# Stepwise changes to a nanobody against a bacterial putative zinc protease domain

A tryptophan on one strand of the target was the landmark of this site, with a tyrosine and a histidine on neighbouring strands. The target was a bacterial protein annotated as containing a putative ATP-dependent zinc protease domain, and the binder was a 119-residue nanobody. All structures and binding outcomes here were computed, and none was tested by experiment.

Target sequence: MTPKHTEDAPPPPKKKQRAHPPLTIGWREYVSLPELGLNDFTAKIDTGALTTALHATDIRTYTADNGNVWVQFRPPDLGHEAPEICHARVSDHRKVKNSGGVSEPRYFIRTNLRVEQRVFLVEISLTDRGELKYPMIIGRTALRGHGLVVDCGHSWLTRPKPKKNRSKE

Starting nanobody: QVQLVESGGGLVQAGGSLRLSCGASGTTVSSAVMGWYRQASGKQRELVASIFPDGTIIYADSVKGRFTISRDNAKNTVYLQMNSLKPEDTAVYYCKAFVPSRYYGTYYWGQGTQVTVSS

A model of the two together, with the target as the first chain:
Amino acid sequence: MTPKHTEDAPPPPKKKQRAHPPLTIGWREYVSLPELGLNDFTAKIDTGALTTALHATDIRTYTADNGNVWVQFRPPDLGHEAPEICHARVSDHRKVKNSGGVSEPRYFIRTNLRVEQRVFLVEISLTDRGELKYPMIIGRTALRGHGLVVDCGHSWLTRPKPKKNRSKE
Amino acid sequence: QVQLVESGGGLVQAGGSLRLSCGASGTTVSSAVMGWYRQASGKQRELVASIFPDGTIIYADSVKGRFTISRDNAKNTVYLQMNSLKPEDTAVYYCKAFVPSRYYGTYYWGQGTQVTVSS
């Protein structure tokens, strides 16, 4: 009996992910991973990919006292304030075919993704994407069932690019 | 309530050494991911070193071979031994704890201690 010890609240019930009105998104959009502290960054919507991937380096697992496996990783450089290091609970460790056609093991996490006003739980693989233009790709499994329709001819349909240094395009 | 208190900062000449201490209460340092971060004036806070519950240690490349993180579980304290100090090591040094639990975890920060390395 340890009434003074406060544990995490259980995760909130998953947001209702049932039939939303369709939301048309561009082939790239601003998204957030709020529980990781990664906000307002560009993700490519990649319907050619099954699994979602987030750029990560220095990927290292550890076991918490309760036996749960966690991963610490260096998230992508977003060009604005963000944590240097993220922690998340590992949801899976399985092989994924990389861009060169070779299967490699990856760690997976489950975390909320925000696109405009929609927030929903996604599974994300962690992998080194340092040479690629976008720090995150959103694959088909994350798109299905969430009312997202991709317009491949447009970018930034859900909102303007975040302003961080008064850039002009 | 978790509290982290840093000590051991100060002014030191280049090439010198300092040892920082982070005393913890409200959590056990062996059950948390303990780390040292630093923030130079006008810069983003950056990781310096971490020690994990399972004993794994990581260092930033800029401090490898010069800094050593360690943990004394009996004193519930984490240390950062800083050797061969350089002017670019000048920063406020923060102790950080990430306390994992069943569903999420919680981050805690100390108040910081200033380290100034003069040439």
């Amino acid at each position: 009996m340890t009434p003074k010890h406060t544990e995490d609240a259980p995760p909130p019930p998953k947001k209702k992910q049932r039939a939303h009105p369709p939301l048309t998104i561009g082939w790239r959009e601003y998204v957030s991973l709020p529980e990781l502290g990664l906000n307002d960054f560009t993700a490519k919507i990649d319907t050619g990919a099954l699994t979602t991937a987030l750029h990560a380096t220095d990927i290292r697992t550890y076991t918490a006292d309760n036996g749960n496996v966690w991963v610490q990783f260096r998230p992508p450089d977003l060009g604005h304030e963000a944590p240097e290091i993220c922690h998340a609970r590992v949801s899976d460790h399985r092989k994924v075919k990389n861009s060169g056609g070779v299967s490699e093991p990856r760690y997976f996490i489950r975390t909320n993704l925000r696109v405009e006003q929609r927030v929903f739980l996604v599974e994300i693989s962690l992998t080194d994407r340092g040479e690629l233009k976008y720090p995150m790709i959103i694959g088909r499994t994350a798109l299905r069932g969430h009312g997202l329709v991709v317009d491949c001819g447009h970018s930034w349909l859900t909102r303007p690019k975040p302003k961080k240094n008064r850039s002009k395009e | 309530q978790v509290q982290l208190v840093e000590s051991g900062g100060g002014l030191v000449q280049a090439g010198g050494s300092l040892r920082l201490s982070c005393g913890a209460s409200g959590t056990t340092v062996s059950s948390a991911v303990m780390g040292w971060y630093r923030q130079a004036s006008g810069k983003q806070r950056e990781l310096v070193a971490s020690i994990f519950p399972d004993g794994t240690i990581i260092y930033a490349d800029s401090v490898k071979g010069r800094f050593t993180i360690s943990r004394d579980n009996a004193k519930n304290t984490v240390y950062l031994q800083m050797n061969s100090l350089k002017p670019e090591d000048t920063a406020v040094y923060y102790c950080k704890a990430f306390v994992p639990s069943r569903y999420y975890g919680t981050y805690y920060w100390g108040q910081g201690t200033q380290v100034t390395v003069s040439s």

Residues were numbered sequentially along each chain, not by an antibody scheme. The tryptophan, target Trp70, initially lay against the binder's third hypervariable loop (CDR3), while CDR1 and CDR2 met target Tyr62. Each step altered the incumbent, the best design up to that point, and was compared with it.

## 1. Pro53→Met + Pro100→Leu + Ser101→Asp

Binder Pro53 in CDR2 had rested on target Tyr62. In CDR3, Pro100 had lain against target Ala64 and Trp70, and Ser101 had hydrogen-bonded to target Asp8. The predicted consequence for complex formation was a large loss, and the starting design was retained. No reliable binding arrangement emerged. Removing two prolines may have loosened the loops, or Asp101 may have repelled target Asp8.

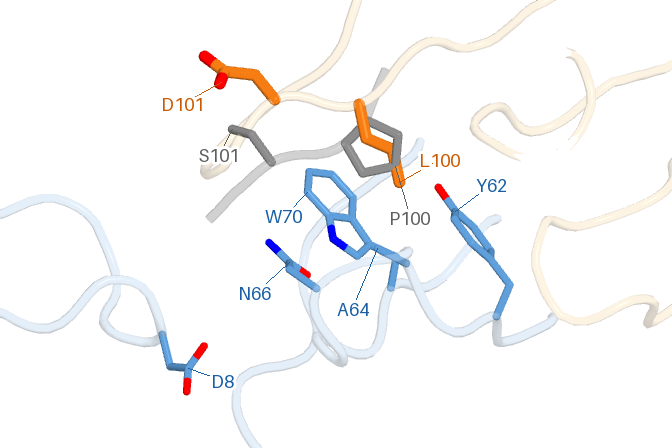
Pro100→Leu + Ser101→Asp near target Asp8, Ala64 and Trp70, with old side chains in gray, new ones in orange and target residues in blue. These views use one predicted model apiece and draw its polar contacts as dashes; a bond that most other predictions lack is treated as absent in the text.

## 2. Asp54→Phe + Phe98→Trp + Gly105→Pro

Binder Asp54 had grazed target residues 61 to 63, Phe98 had sat against target Trp70 and His87, and the Gly105 backbone had hydrogen-bonded to target Asp8. Introducing these changes sharply decreased predicted affinity, and they were discarded. The model could not place the variant with confidence. Tryptophan may have been too large, and proline lacks a backbone NH to donate, but neither effect was isolated.

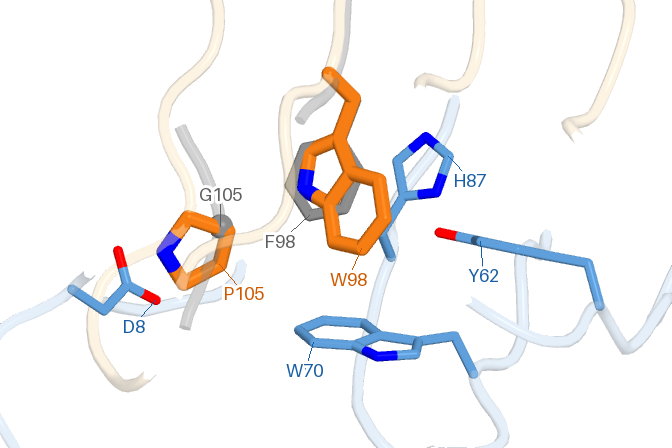
Phe98→Trp + Gly105→Pro laid onto the earlier pose, with target Asp8, Trp70 and His87.

## 3. Val33→Thr

Binder Val33 in CDR1 had nestled against target Tyr62 and His87. Modelled binding moved steeply downward, so valine stayed. The variant had no dependable pose. Threonine has nearly valine's shape but swaps a methyl for a hydroxyl, which suggested that a polar group was poorly tolerated against these rings.

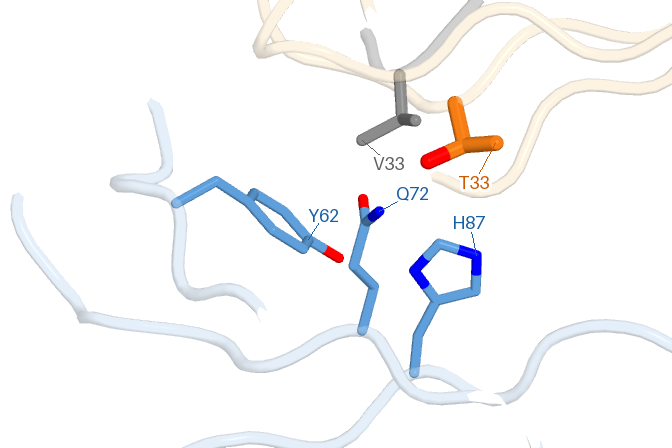
Val33→Thr beside target Tyr62, Gln72 and His87.

## 4. Tyr104→Arg

In CDR3, binder Tyr104 had leaned on target Asp8, Pro12 and Glu35, with its backbone hydrogen-bonded to Asp8. With arginine, the binder was expected to bind more tightly, and it became the incumbent. Arg104 kept the backbone bond and formed a salt bridge with the helical target residue Glu35. This charge pairing probably outweighed the lost ring contacts and the loss of contact between binder Thr56 and target Arg60.

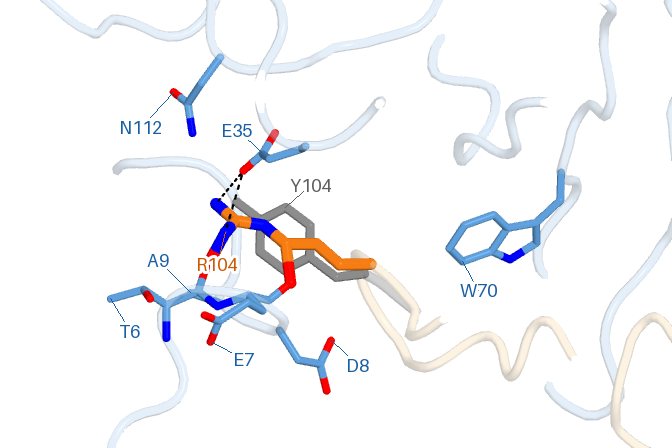
Tyr104→Arg with target Asp8, Glu35 and Trp70.

## 5. Val33→Ile

This change added one carbon to the binder valine that met target Tyr62 and His87. The computed consequence was a large loss of binding, and the change was dropped. No credible complex was obtained. Isoleucine is also nonpolar, so together with step 3 this suggested that the position was sensitive to size as well as polarity.

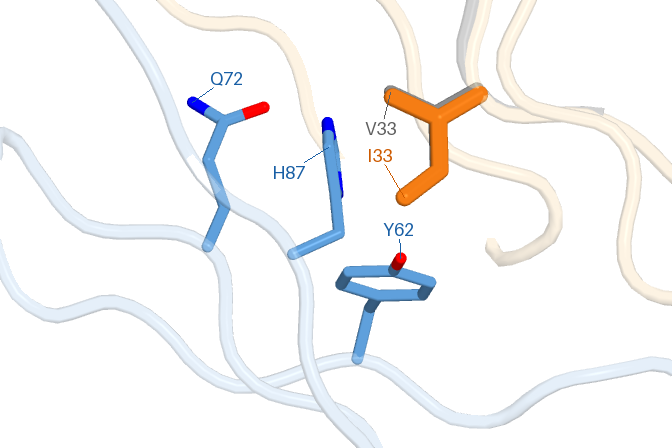
Val33→Ile laid onto the earlier pose, with target Tyr62, Gln72 and His87.

## 6. Gly105→Tyr

In the incumbent, binder Gly105 only brushed target Trp70. Introducing tyrosine greatly decreased predicted affinity, and glycine was kept. The binder's placement became uncertain. There may have been no room for a ring, or CDR3 may have needed backbone angles that glycine adopts most readily.

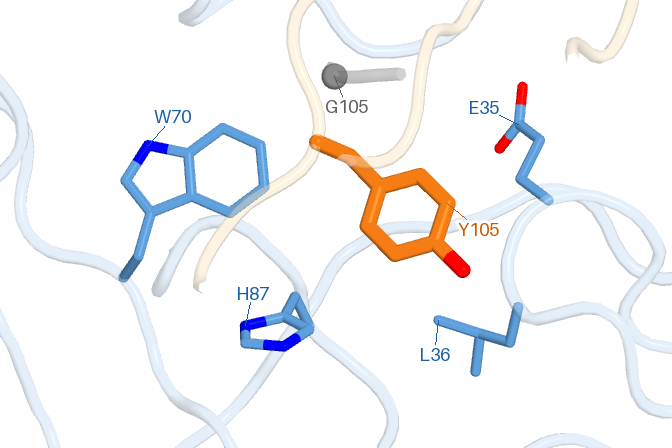
Gly105→Tyr near target Glu35, Trp70 and His87.

## 7. Gly105→Trp

Tryptophan replaced the same binder glycine at the edge of target Trp70. Per the model, binding moved far downward, and the incumbent stood. Again no trustworthy pose was found, consistent with either crowding or backbone strain. Sparse contact had evidently not meant that the position was free to vary.

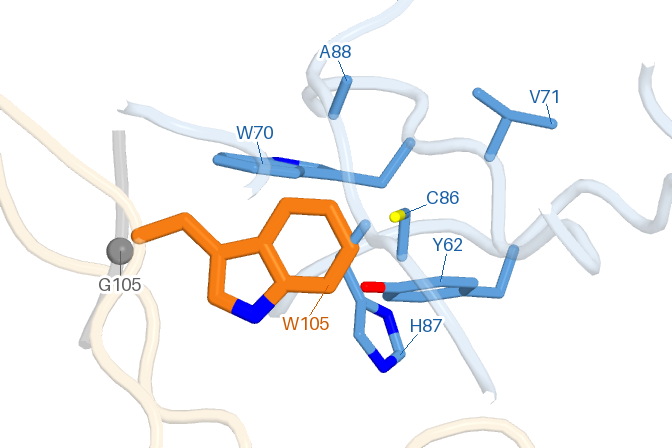
Gly105→Trp laid onto the earlier pose, with target Tyr62, Trp70 and His87.

## 8. Tyr103→Trp

Binder Tyr103 in CDR3 had lain along target Ala9, Pro10 and Pro11, with a backbone hydrogen bond to target Asp8. The variant was expected to bind about as tightly and was not adopted. Trp103 kept the packing and reached target Arg89 but lost the hydrogen bond. Either flat ring seemed to suit this proline-rich stretch.

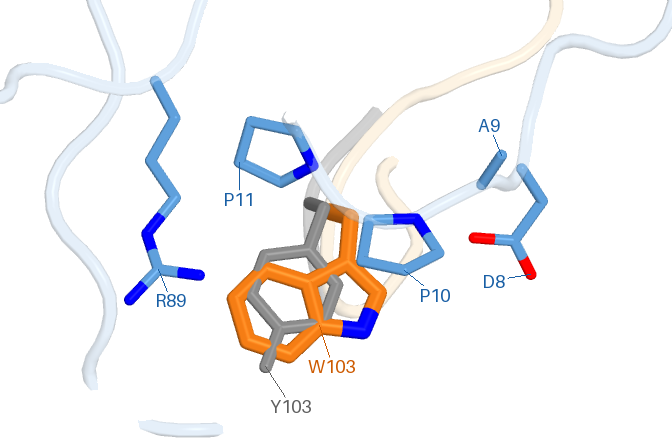
Tyr103→Trp with target Ala9, Pro10, Pro11 and Arg89.

## 9. Asp54→Arg

Binder Asp54 in CDR2 had by now been touching target Tyr62 and hydrogen-bonding to the backbone of target Thr63. The predicted consequence was a gain in binding, and the variant became the incumbent. Arg54 simply lay against Thr63, so its contacts did not explain the gain. A positive charge may have been better suited to the vicinity of target Asp65, although no salt bridge appeared.

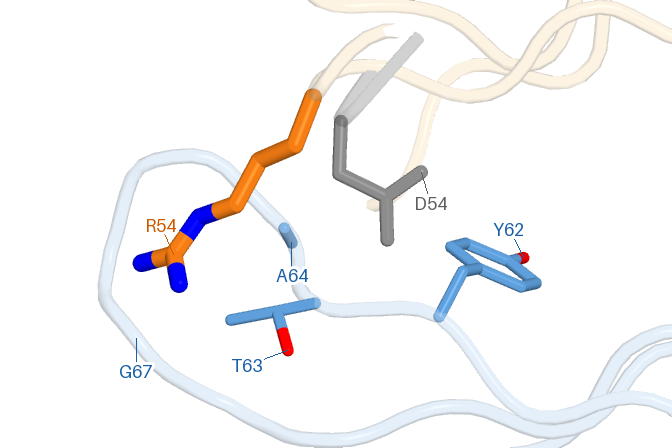
Asp54→Arg beside target Tyr62, Thr63 and Ala64.

## 10. Arg102→Asp

Binder Arg102 in CDR3 had held target Arg89 through a backbone hydrogen bond. Introducing aspartate left predicted affinity essentially unchanged, and arginine remained. Asp102 kept that bond, added backbone bonds to target Asp8 and Asn68, and hydrogen-bonded to target Asn66. Its negative charge lay close to Asp8, which may have offset those additions.

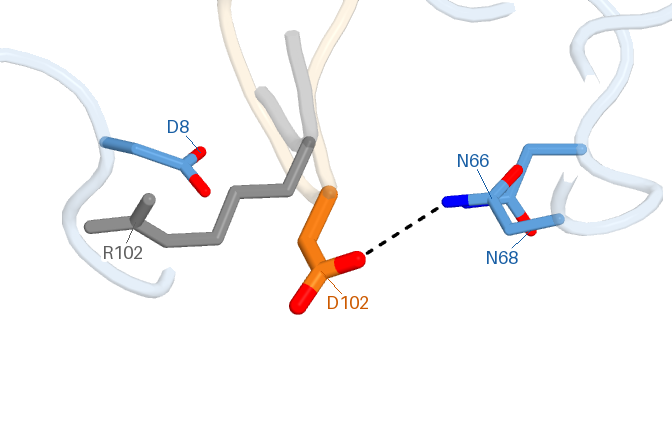
Arg102→Asp with target Asp8, Asn66 and Asn68.

## 11. Ser101→Gly + Arg104→Tyr + Thr106→Ser

Within the binder's CDR3, Ser101 had skimmed target Asn66 and Trp70, Arg104 had been salt-bridged to target Glu35, and Thr106 had had no stable partner. Modelled binding moved upward, and all three changes were carried forward. Gly101 kept the same light contacts, the restored Tyr104 rested on Glu35, and Ser106 grazed target His5. The salt bridge was thus dispensable in this setting. The smaller residues may have let the loop settle better, but no single change could be credited.

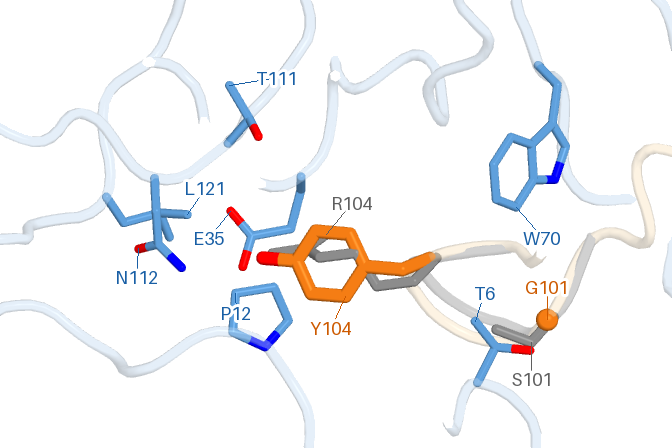
Arg104→Tyr + Ser101→Gly, with the old binder laid onto the new pose, near target Pro12, Glu35 and Trp70.

## 12. Arg54→Ser + Phe98→Thr + Gly105→Val + Tyr108→Phe

Binder Arg54 had contacted target Thr63, Phe98 had met target Trp70 and His87, Gly105 had brushed Trp70, and Tyr108 had made no lasting contact. The variant was expected to bind far less tightly and was rejected. It could not be positioned reliably. Filling position 105 was a plausible cause, given steps 6 and 7, as was removing the ring at 98.

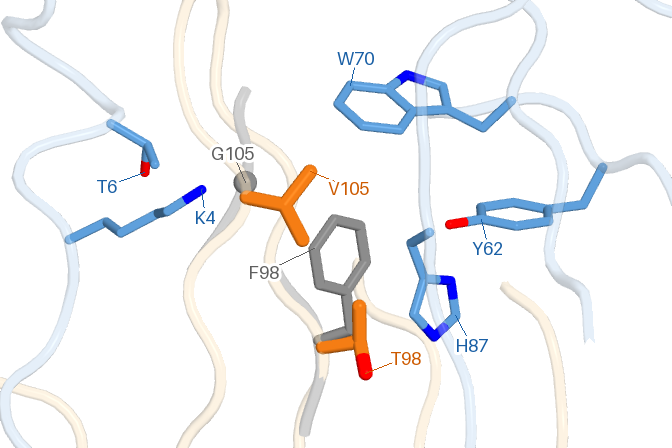
Gly105→Val + Phe98→Thr laid onto the earlier pose, with target Tyr62, Trp70 and His87.

## 13. Arg102→Asp

This change was applied to the newer incumbent, in which binder Arg102 still made its backbone hydrogen bond to target Arg89. It made no appreciable difference to predicted complex formation and was not kept. Asp102 preserved the bond and added another from its backbone to target Asp8. Reliance on the backbone probably explained why opposite charges fared alike.

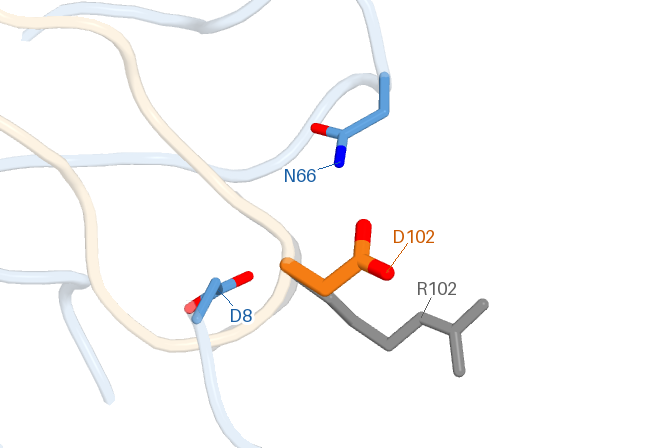
Arg102→Asp near target Asp8 and Asn66.

## 14. Tyr108→Arg

Binder Tyr108, at the end of CDR3, had had no persistent target contact. Introducing arginine left computed affinity about the same, so tyrosine was retained. Arg108 found no partner either. Elsewhere, binder Tyr103 gained contact with target Ala9, while binder Tyr107 lost its packing and hydrogen bond to target His87, suggesting a loop adjustment with little net effect.

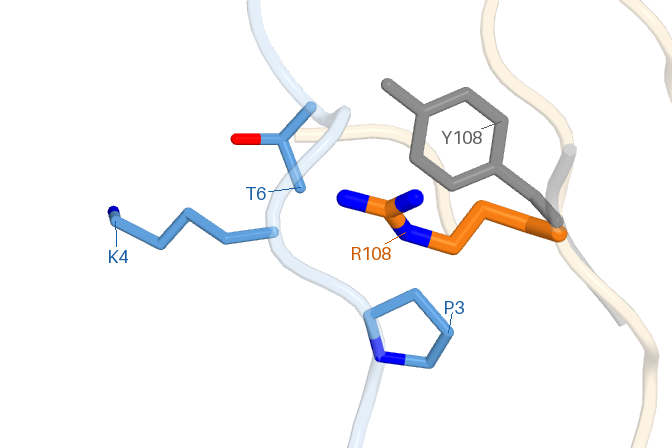
Tyr108→Arg with target Pro3, Lys4 and Thr6.

## 15. Thr56→Ser + Ile57→Phe + Arg102→Asp + Tyr107→Ser

In the binder's CDR2, Thr56 had grazed target Arg60 and Ile57 had lacked a steady partner. In CDR3, Arg102 had bonded through its backbone to target Arg89, and Tyr107 had lain on target His87 and hydrogen-bonded to its backbone. Per the model, binding moved upward, making this variant the incumbent.

Asp102 kept the backbone bond, whereas Ser56, Phe57 and Ser107 made no sustained contact. The unchanged binder Ser50 gained a hydrogen bond to target Gln72, perhaps through a small shift in seating. Arg102→Asp had been neutral alone, so the gain probably involved the other changes, which were not separated.

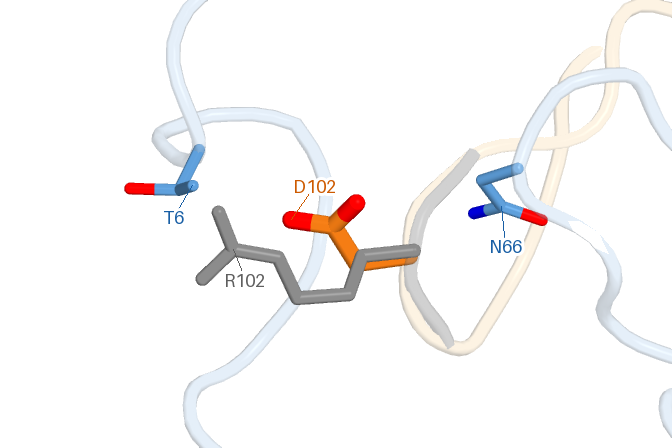
Arg102→Asp with target Thr6 and Asn66.

## 16. Ser50→His + Phe98→Leu + Val99→Ile + Tyr104→Arg

Binder Ser50 had hydrogen-bonded to target Gln72, Phe98 had covered target Trp70 and His87, Val99 had had no regular contact, and Tyr104 had rested on target Glu35. The variant was expected to bind much less tightly and was set aside. No convincing pose resulted. Since Arg104 had been accommodated earlier, the bulkier residue at 50 or the missing ring at 98 seemed a likelier cause.

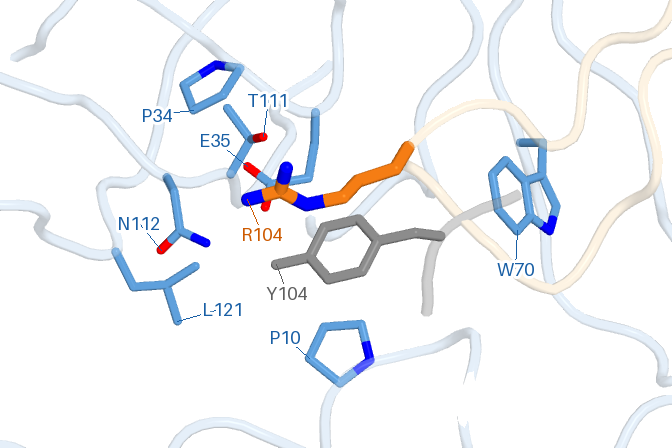
Tyr104→Arg laid onto the earlier pose, with target Glu35, Trp70 and Asn112.

## 17. Thr28→Ser + Phe57→Ile + Ile58→Asn

Binder Thr28 in CDR1 and Phe57 in CDR2 had made no consistent target contact, while Ile58 had lain against target Arg60. Predicted complex formation showed little difference, and the incumbent was kept. Ser28 and Ile57 likewise had no steady partners. Asn58 still packed on Arg60 and also hydrogen-bonded to it, so a polar side chain apparently served about as well as a nonpolar one.

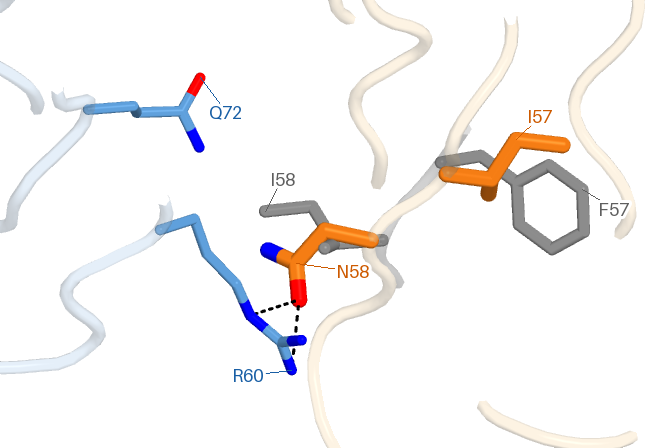
Ile58→Asn + Phe57→Ile near target Arg60 and Gln72.

## 18. Thr28→Phe + Pro53→Asp + Ile58→Ala + Phe98→Ser

Binder Thr28 had had no stable partner, but Pro53 had rested on target Tyr62, Ile58 on target Arg60, and Phe98 on target Trp70 and His87. Introducing these changes severely decreased predicted affinity, and none was kept. The model settled on no reliable complex. Much nonpolar packing was presumably removed at once, leaving each position's share unknown.

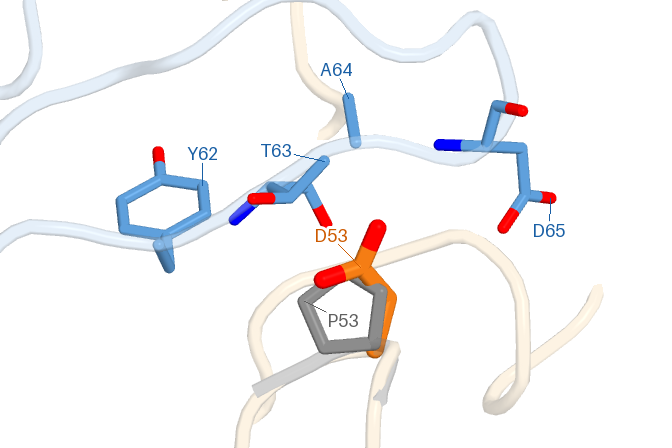
Pro53→Asp laid onto the earlier pose, with target Tyr62, Thr63 and Asp65.

## The final design and the target's preferences

The best design was the product of step 15, which had a confidently modelled interface and was predicted to bind far better than the start. It carried Asp54→Arg, Thr56→Ser, Ile57→Phe, Ser101→Gly, Arg102→Asp, Thr106→Ser and Tyr107→Ser, with position 104 back at tyrosine.

Final nanobody: QVQLVESGGGLVQAGGSLRLSCGASGTTVSSAVMGWYRQASGKQRELVASIFPRGSFIYADSVKGRFTISRDNAKNTVYLQMNSLKPEDTAVYYCKAFVPGDYYGSSYWGQGTQVTVSS

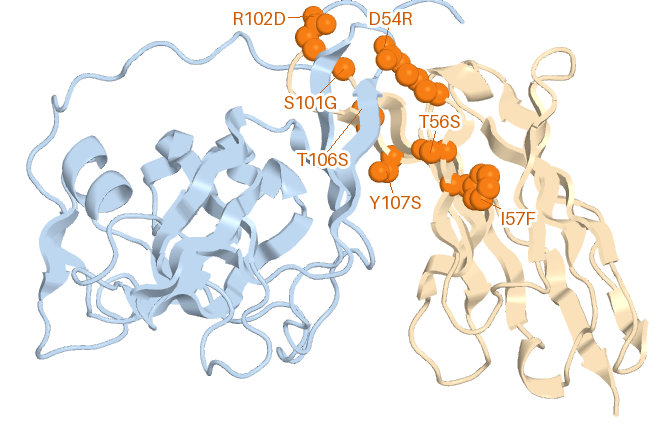
The whole final complex, with the target in pale blue, the binder in pale orange and side chains differing from the start as orange spheres.

The predictions favored close nonpolar packing on target Tyr62, Trp70 and His87, supplied by binder Val33, Phe52, Pro53, Phe98 and Pro100. Valine at 33 and glycine at 105 had the clearest support, because each single replacement caused a large predicted loss. Replacing Phe98 or either proline also always accompanied a large loss, although only alongside other changes.

Around this core, the modelled interface used hydrogen bonds from binder Ser31 to target Asp65, from binder Ser50 to target Gln72, and from the backbone at binder position 102 to target Arg89. The binder's framework residues Tyr37 and Leu47 met target Ile85. The predictions favored arginine over aspartate at binder position 54. They accepted either charge at 102, tyrosine or tryptophan at 103, isoleucine or asparagine at 58 and, depending on the surrounding sequence, arginine or tyrosine at 104 opposite target Glu35.

Overall, the predictions favored varying the rim of the interface while avoiding added polarity or bulk at binder position 33, a bulky side chain at 105, and disturbance of the packing on the target's aromatic residues.